# Side-chain changes in a minibinder against a Corynebacterium HNH protein

The starting design was a 68-residue minibinder that laid its third helix across an HNH domain-containing protein from Corynebacterium.

Target sequence: MGRRKKMPVEVARVVGDRAAGRCEAMVFPVCTGGAEQLHHRKYRSRGGEHTVTNLVFICKACHDWAHAHPKESAEIGLSVHTWQEPGEVPVAYRGRPAVLDDAGGVTYSIMEG

Starting design: SALERLKRLRRRLERSGGDKAAARRRMAEAERVFRELEADEGIEADARLLAEIYYFSLMRRIKAVLAQ

Folding the sequences together gives this model.
């Protein structure tokens, strides 16, 4: 069983293309706009993996905010619990609730608040 | 590091205000960084993933500038 170097690259390509240089969280009012840091919605210490649905590419300010505000992060899906699947948990994607898929798709909620 | 080089290229891209010739130069520079990253067998896995994500995100941004 050989090492699969392309698997991490494929994840990086899909996440990078999805983000397109812009923060994927855009937490108001802290966001600075540019994608800079990798954020695991389910932390690796909790079994989180390098998958398209578990990774969001966000600015430093949003990243710091997410770690400083664990309850709010969970409420908006920037963090997920150990028993949750990231692809099934909505995330506030650039201010709109959405579900992420493994192909880089973003499906926004049809319910408007 | 590859990440710091890519961050510098992004800043230069944004300063050029949509100049396509500048964007093409940034593209070539970013592609060289990525080839070096691919060849770097000593980089830690999380650092590699971040740099790769940054690269693809930057390339998508550059392509958007070129398409304007």
């Amino acid at each position: 069983m050989g090492r699969r170097k392309k698997m991490p690259v494929e994840v990086a390509r899909v996440v990078g293309d999805r983000a397109a240089g812009r923060c994927e969280a855009m937490v108001f009012p802290v966001c600075t706009g540019g994608a800079e840091q990798l954020h695991h919605r389910k932390y690796r210490s909790r079994g989180g993996e390098h998958t398209v649905t578990n990774l969001v590419f966000i600015c430093k300010a949003c990243h710091d905010w997410a770690h400083a505000h664990p309850k709010e992060s969970a409420e908006i899906g920037l963090s997920v619990h150990t028993w949750q699947e990231p692809g099934e948990v909505p995330v506030a994607y650039r201010g709109r609730p959405a579900v992420l898929d493994d192909a880089g798709g973003v499906t926004y909620s049809i319910m408007e608040g | 590091s590859a990440l710091e080089r890519l961050k510098r290229l992004r800043r230069r891209l944004e300063r050029s205000g949509g100049d396509k010739a500048a964007a093409r130069r940034r593209m070539a520079e970013a592609e060289r960084v990525f080839r070096e990253l691919e060849a770097d067998e000593g980089i830690e896995a999380d650092a590699r993933l971040l740099a790769e994500i940054y690269y693809f995100s930057l390339m998508r941004r550059i392509k958007a500038v070129l398409a304007q």

Near the beginning of that helix, binder D46 formed a salt bridge with target R44 and a hydrogen bond to target H50. Binder L49, L50, I53 and Y54 covered a patch around the target's strand residues L38 and F57. Binder E52, F56, S57 and R60 followed a target helix from V9 into the loop at A20 and G21.

All structures and outcomes here were computed, and none was tested experimentally. Each round made one mutation in the incumbent, the best design up to that point.

## Round 1: E52→L

The predicted outcome of E52→L for engagement of the target was a large improvement. Both side chains rested against target V9, but leucine probably suited it better, offering a hydrocarbon surface without a charge that needs water. Binder S57 also gained a hydrogen bond to the backbone of target G16. The variant became the incumbent.

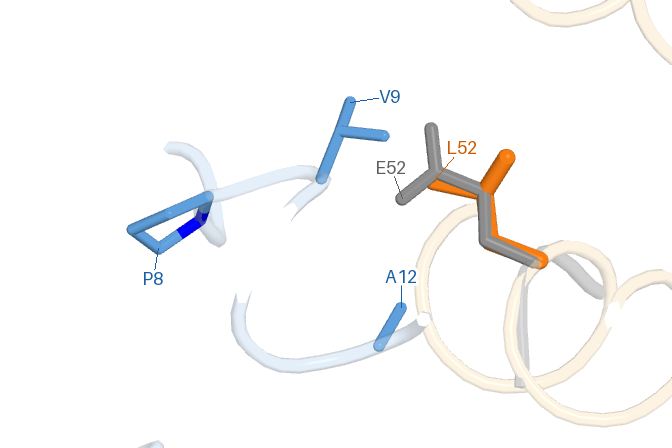
E52→L beside target P8, V9 and A12, with the old side chain gray, the new one orange and target residues blue. Only one of the repeated predictions is pictured each time, with dashes for its possible hydrogen bonds; some don't hold up in repeat predictions, and the text doesn't count them.

## Round 2: F34→Y

The F34→Y variant was predicted to bind less avidly than the incumbent. This helix 2 position only grazed target V9 with either ring, so the contacts did not explain the cost of the added hydroxyl. F34 stayed.

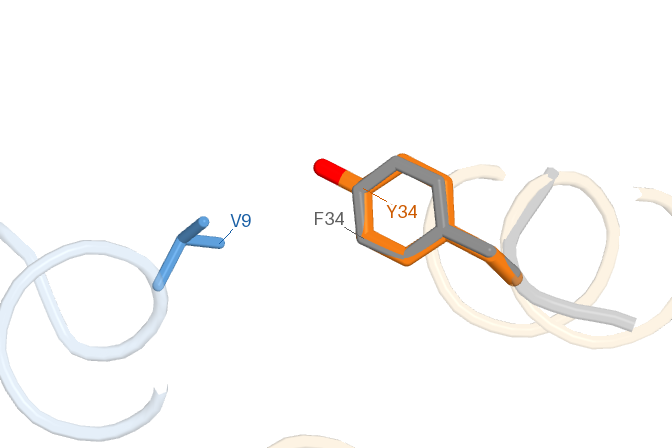
F34→Y near target V9.

## Round 3: R48→M

The model suggested that R48→M left affinity lower than before. The arginine, on helix 3, brushed target V9, while methionine made no lasting contact. So faint an interaction hardly accounted for the loss. R48 was retained.

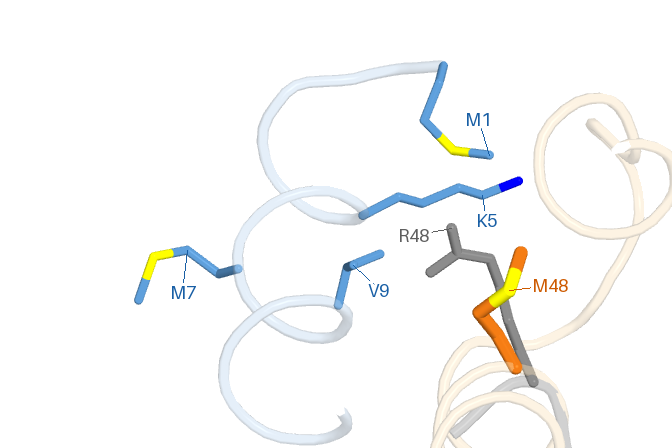
R48→M with target M1, K5, M7 and V9.

## Round 4: F56→V

For predicted binding, F56→V was a large loss. The binder's phenylalanine had spread over V9, A12 and R13 on the target helix, and with valine the binder could not be placed reliably. A short, branched side chain probably could not span that surface. The mutation was dropped.

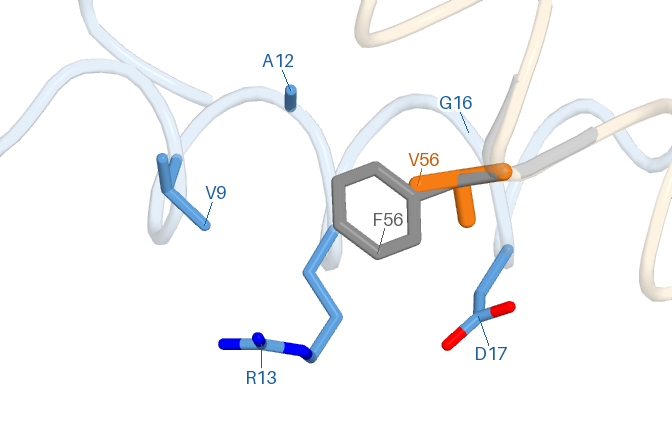
F56→V with target V9, A12, R13, G16 and D17.

## Round 5: Y54→V

The Y54→V variant was expected to bind far less avidly than the incumbent. Tyrosine had leaned against target F57, whereas the valine variant had no dependable binding position. Losing the contact between aromatic rings was a plausible cause, and Y54 stayed.

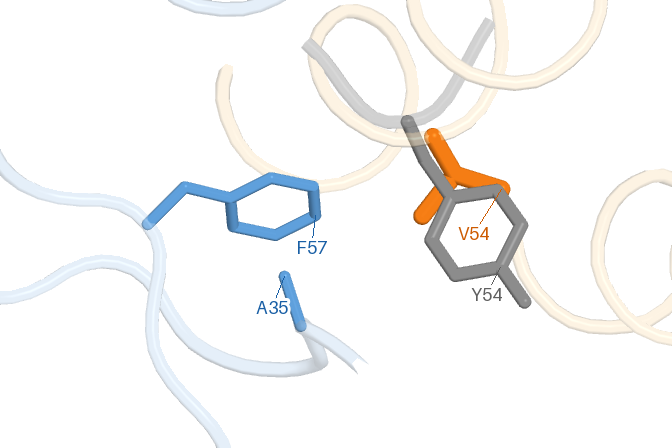
Y54→V laid onto the earlier design's pose, beside target A35 and F57.

## Round 6: S57→R

Modelled affinity fell with S57→R. The binder's serine had nestled against target G16 and A20, hydrogen bonding to the backbone of G16 and G21. Arginine instead formed a salt bridge with target E75, with the binder sitting differently. It was probably too long for the serine's niche, and it was not kept.

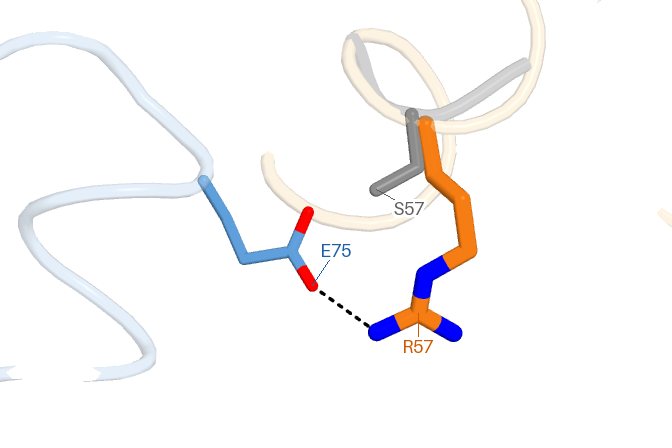
S57→R with target E75, the old binder laid onto the new pose.

## Round 7: F56→D

The computed outcome of F56→D was a large loss. The ring's contacts with target V9, A12 and R13 gave way to an uncertain placement. Although aspartate might in principle pair with R13, both it and valine lack the broad nonpolar face that this position seemed to need. F56 remained.

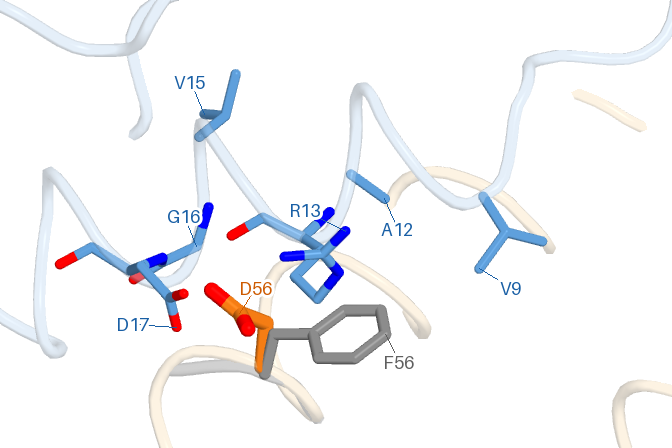
F56→D laid onto the earlier design's pose, near target V9, A12, R13 and D17.

## Round 8: I53→A

The I53→A variant was predicted to bind more avidly and became the incumbent. Alanine gave up isoleucine's contact with target V15 but still met A12, L38 and F57. Meanwhile, binder L49 reached target P8, and binder L50 reached target L38. Less bulk in the middle of the interface may have let the helix settle and its other side chains engage.

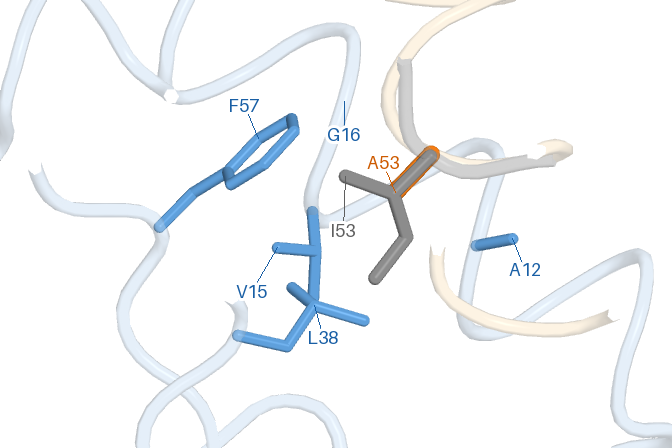
I53→A among target A12, V15, G16, L38 and F57.

## Round 9: L52→E

The model suggested that L52→E left affinity far lower. Leucine had been touching target V9 and A12, but the restored glutamate held no consistent contact, and the binder shifted to another arrangement. As in round 1, a charge seemed ill suited to this nonpolar spot. L52 stayed.

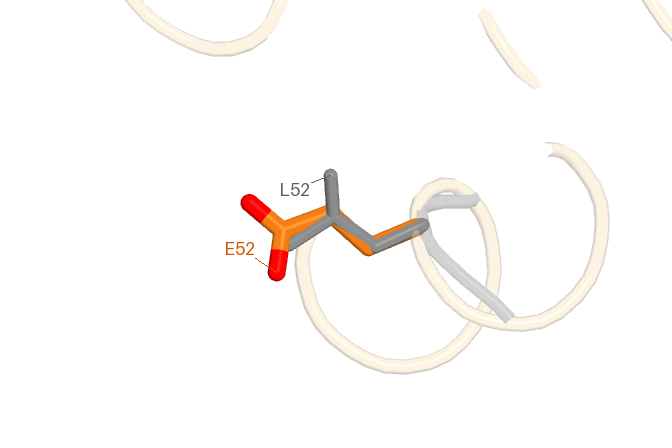
L52→E with the old binder laid onto the new pose and no target residue close enough to draw.

## Round 10: A45→E

A45→E brought essentially no change in predicted engagement. Alanine, early in helix 3, had no regular partner, while glutamate reached target H50. A contact at this edge may have been too exposed to water to add much. The incumbent kept A45.

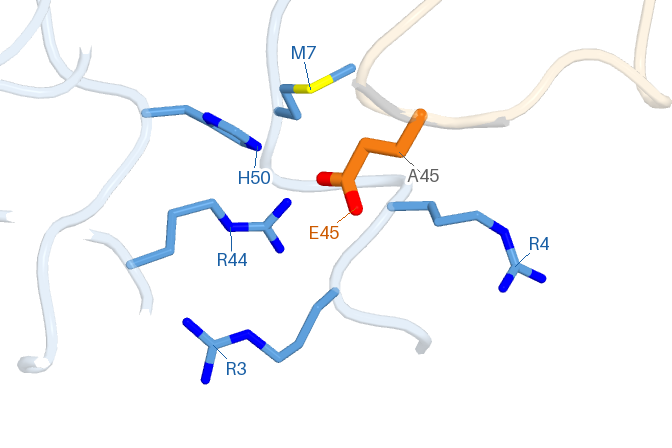
A45→E with target R3, R4, M7, R44 and H50.

## Round 11: A53→E

The A53→E variant was expected to bind far less avidly than the incumbent. Alanine had fitted among target A12, L38 and F57, and glutamate left the binder without a convincing fit. It would probably have buried a charge where even nonpolar isoleucine seemed too bulky. A53 was retained.

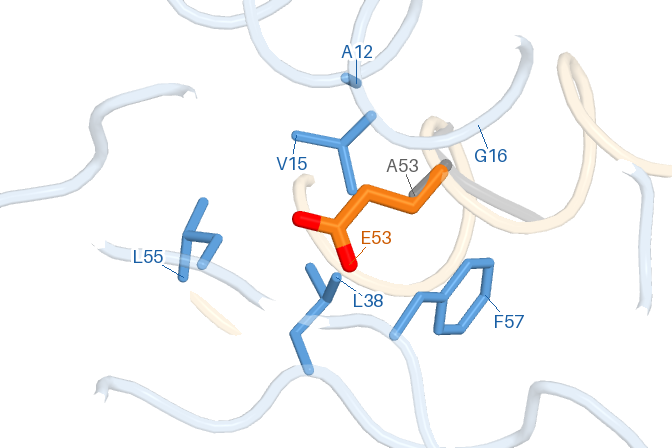
A53→E laid onto the earlier design's pose, among target A12, V15, L38 and F57.

## Round 12: R60→V

Modelled affinity rose with R60→V. Arginine had touched target A20 and hydrogen bonded to the backbone of target D17, without a salt bridge. Valine lost that bond but lay against both residues. A compact side chain may have covered the spot without the cost of immobilizing a long, flexible one. The mutation was carried forward.

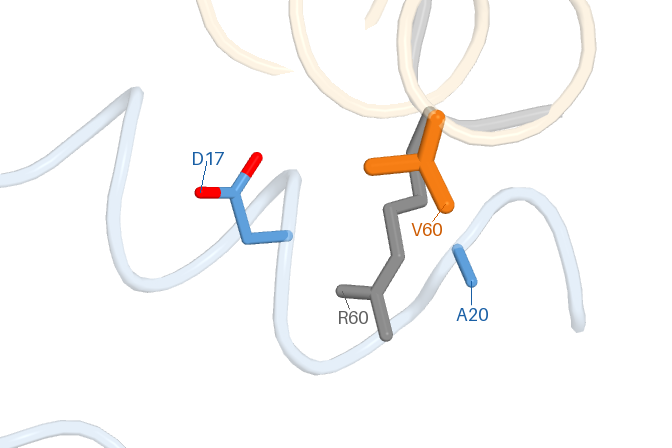
R60→V beside target D17 and A20.

## Round 13: R48→K

The predicted outcome of R48→K was no appreciable change. Arginine had skimmed target K5, P8 and V9, and lysine kept none of these contacts steadily. Since methionine had fared worse, positive charge may have mattered more here than direct contact. R48 stayed.

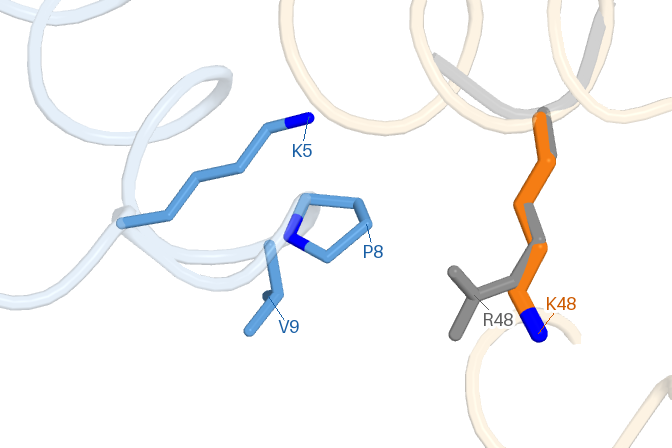
R48→K near target K5, P8 and V9.

## Round 14: L52→E

The L52→E variant, now carrying V60, was predicted to bind far less avidly than the incumbent. Leucine had covered target V9, and with glutamate no trustworthy arrangement emerged. The apparent need for a nonpolar side chain thus persisted, and L52 was kept.

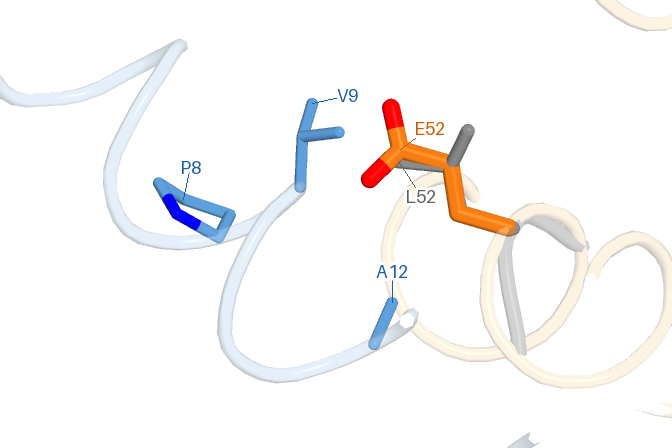
L52→E laid onto the earlier design's pose, beside target P8, V9 and A12.

## Round 15: Y54→F

The model suggested that Y54→F left affinity about where it was. Phenylalanine preserved the contact with target F57, although binder R10 lost its hydrogen bond to the backbone of target G21. The ring therefore seemed more important than its hydroxyl. The incumbent was unchanged.

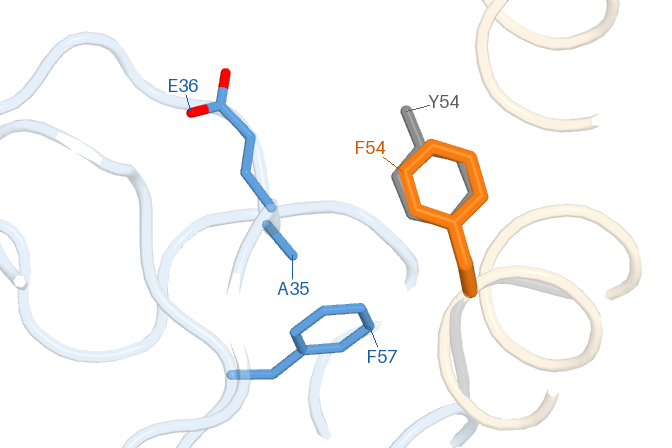
Y54→F with target A35, E36 and F57.

## Round 16: L50→F

For computed engagement, L50→F was a large loss. Leucine had contacted target Q37, L38 and F57, whereas phenylalanine met only L38. Farther along, binder S57 traded target A20 for target F57, and binder R61 picked up target G21. The rigid ring probably fitted the strands poorly and nudged the helix. L50 remained.

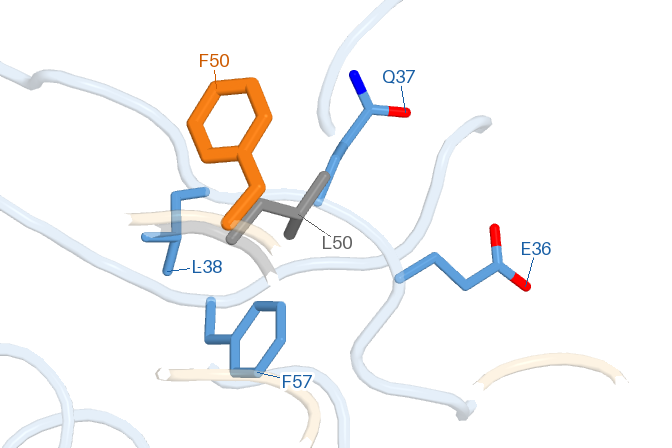
L50→F beside target E36, Q37, L38 and F57.

## Round 17: Y54→A

The Y54→A variant was expected to bind far less avidly and was set aside. Without the ring against target F57, the binder's position became uncertain. Together with the valine and phenylalanine results, this pointed to a need for a large, probably aromatic side chain.

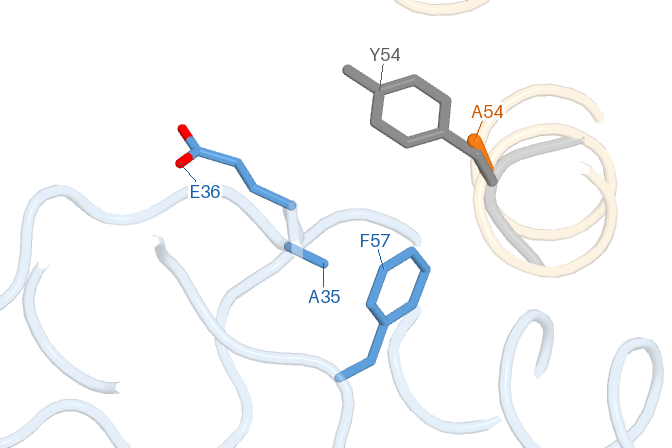
Y54→A laid onto the earlier design's pose, near target A35, E36 and F57.

## Round 18: R61→K

Modelled affinity stayed about level with R61→K. Arginine had rested on target A20, while lysine only lightly met A20 and G21, and binder R10 gained a contact with target G21. This peripheral position seemed to accept either long, positive side chain. R61 was kept.

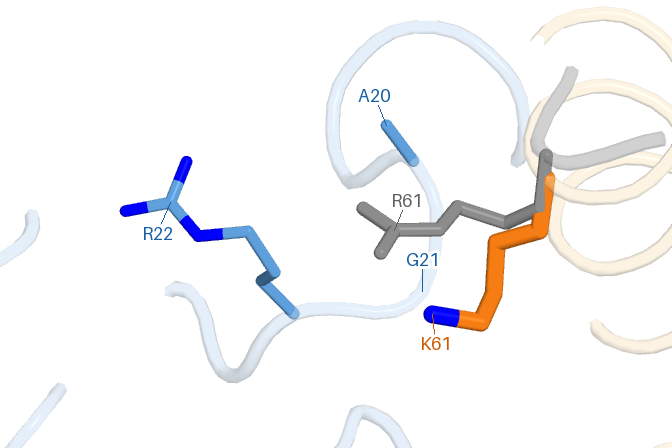
R61→K with target A20, G21 and R22.

## The resulting design: E52→L, I53→A and R60→V

The best design carried these three helix 3 mutations and was predicted to bind far better than the start, with a confidently modelled interface.

Final design: SALERLKRLRRRLERSGGDKAAARRRMAEAERVFRELEADEGIEADARLLALAYYFSLMVRIKAVLAQ

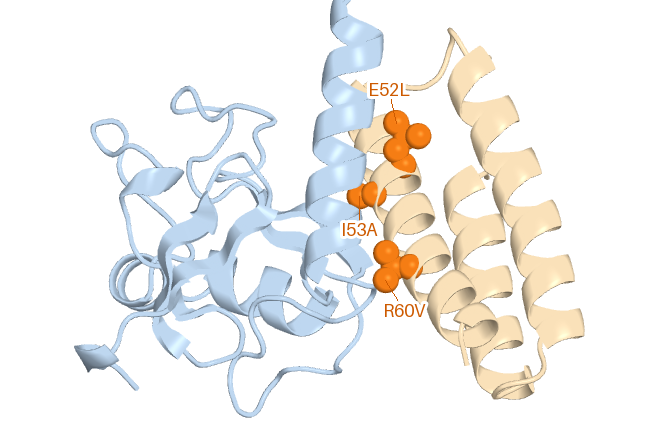
The final complex, with the target pale blue, the binder pale orange and the side chains from E52→L, I53→A and R60→V as orange spheres.

## What this target wants from a binder

The predictions favored a helix with a mostly nonpolar face, sized to fit at each position. Binder F56 supplied a broad ring over target V9, A12 and R13, and tyrosine or phenylalanine at binder position 54 covered target F57. Leucine was preferred at binder position 52, against target V9, and at position 50, against target Q37, L38 and F57. Smaller side chains did better at the central position 53, with alanine, and at position 60, with valine against target D17 and A20.

Polar contacts surrounded that face. Binder S57 bonded to the target backbone at G16 and G21 and was favored over arginine. The final model also paired binder D46 with target R44 and H50, binder E41 with target K5, and binder R10 with the backbone of target G21 and A35, though those binder positions were never mutated.

The predictions strongly disfavored negative charge at binder positions 52, 53 and 56, small replacements for the rings at 54 and 56, and phenylalanine at 50. F34→Y and R48→M also carried a cost despite little target contact, whereas A45→E, R48→K and R61→K at the edges were tolerated without benefit.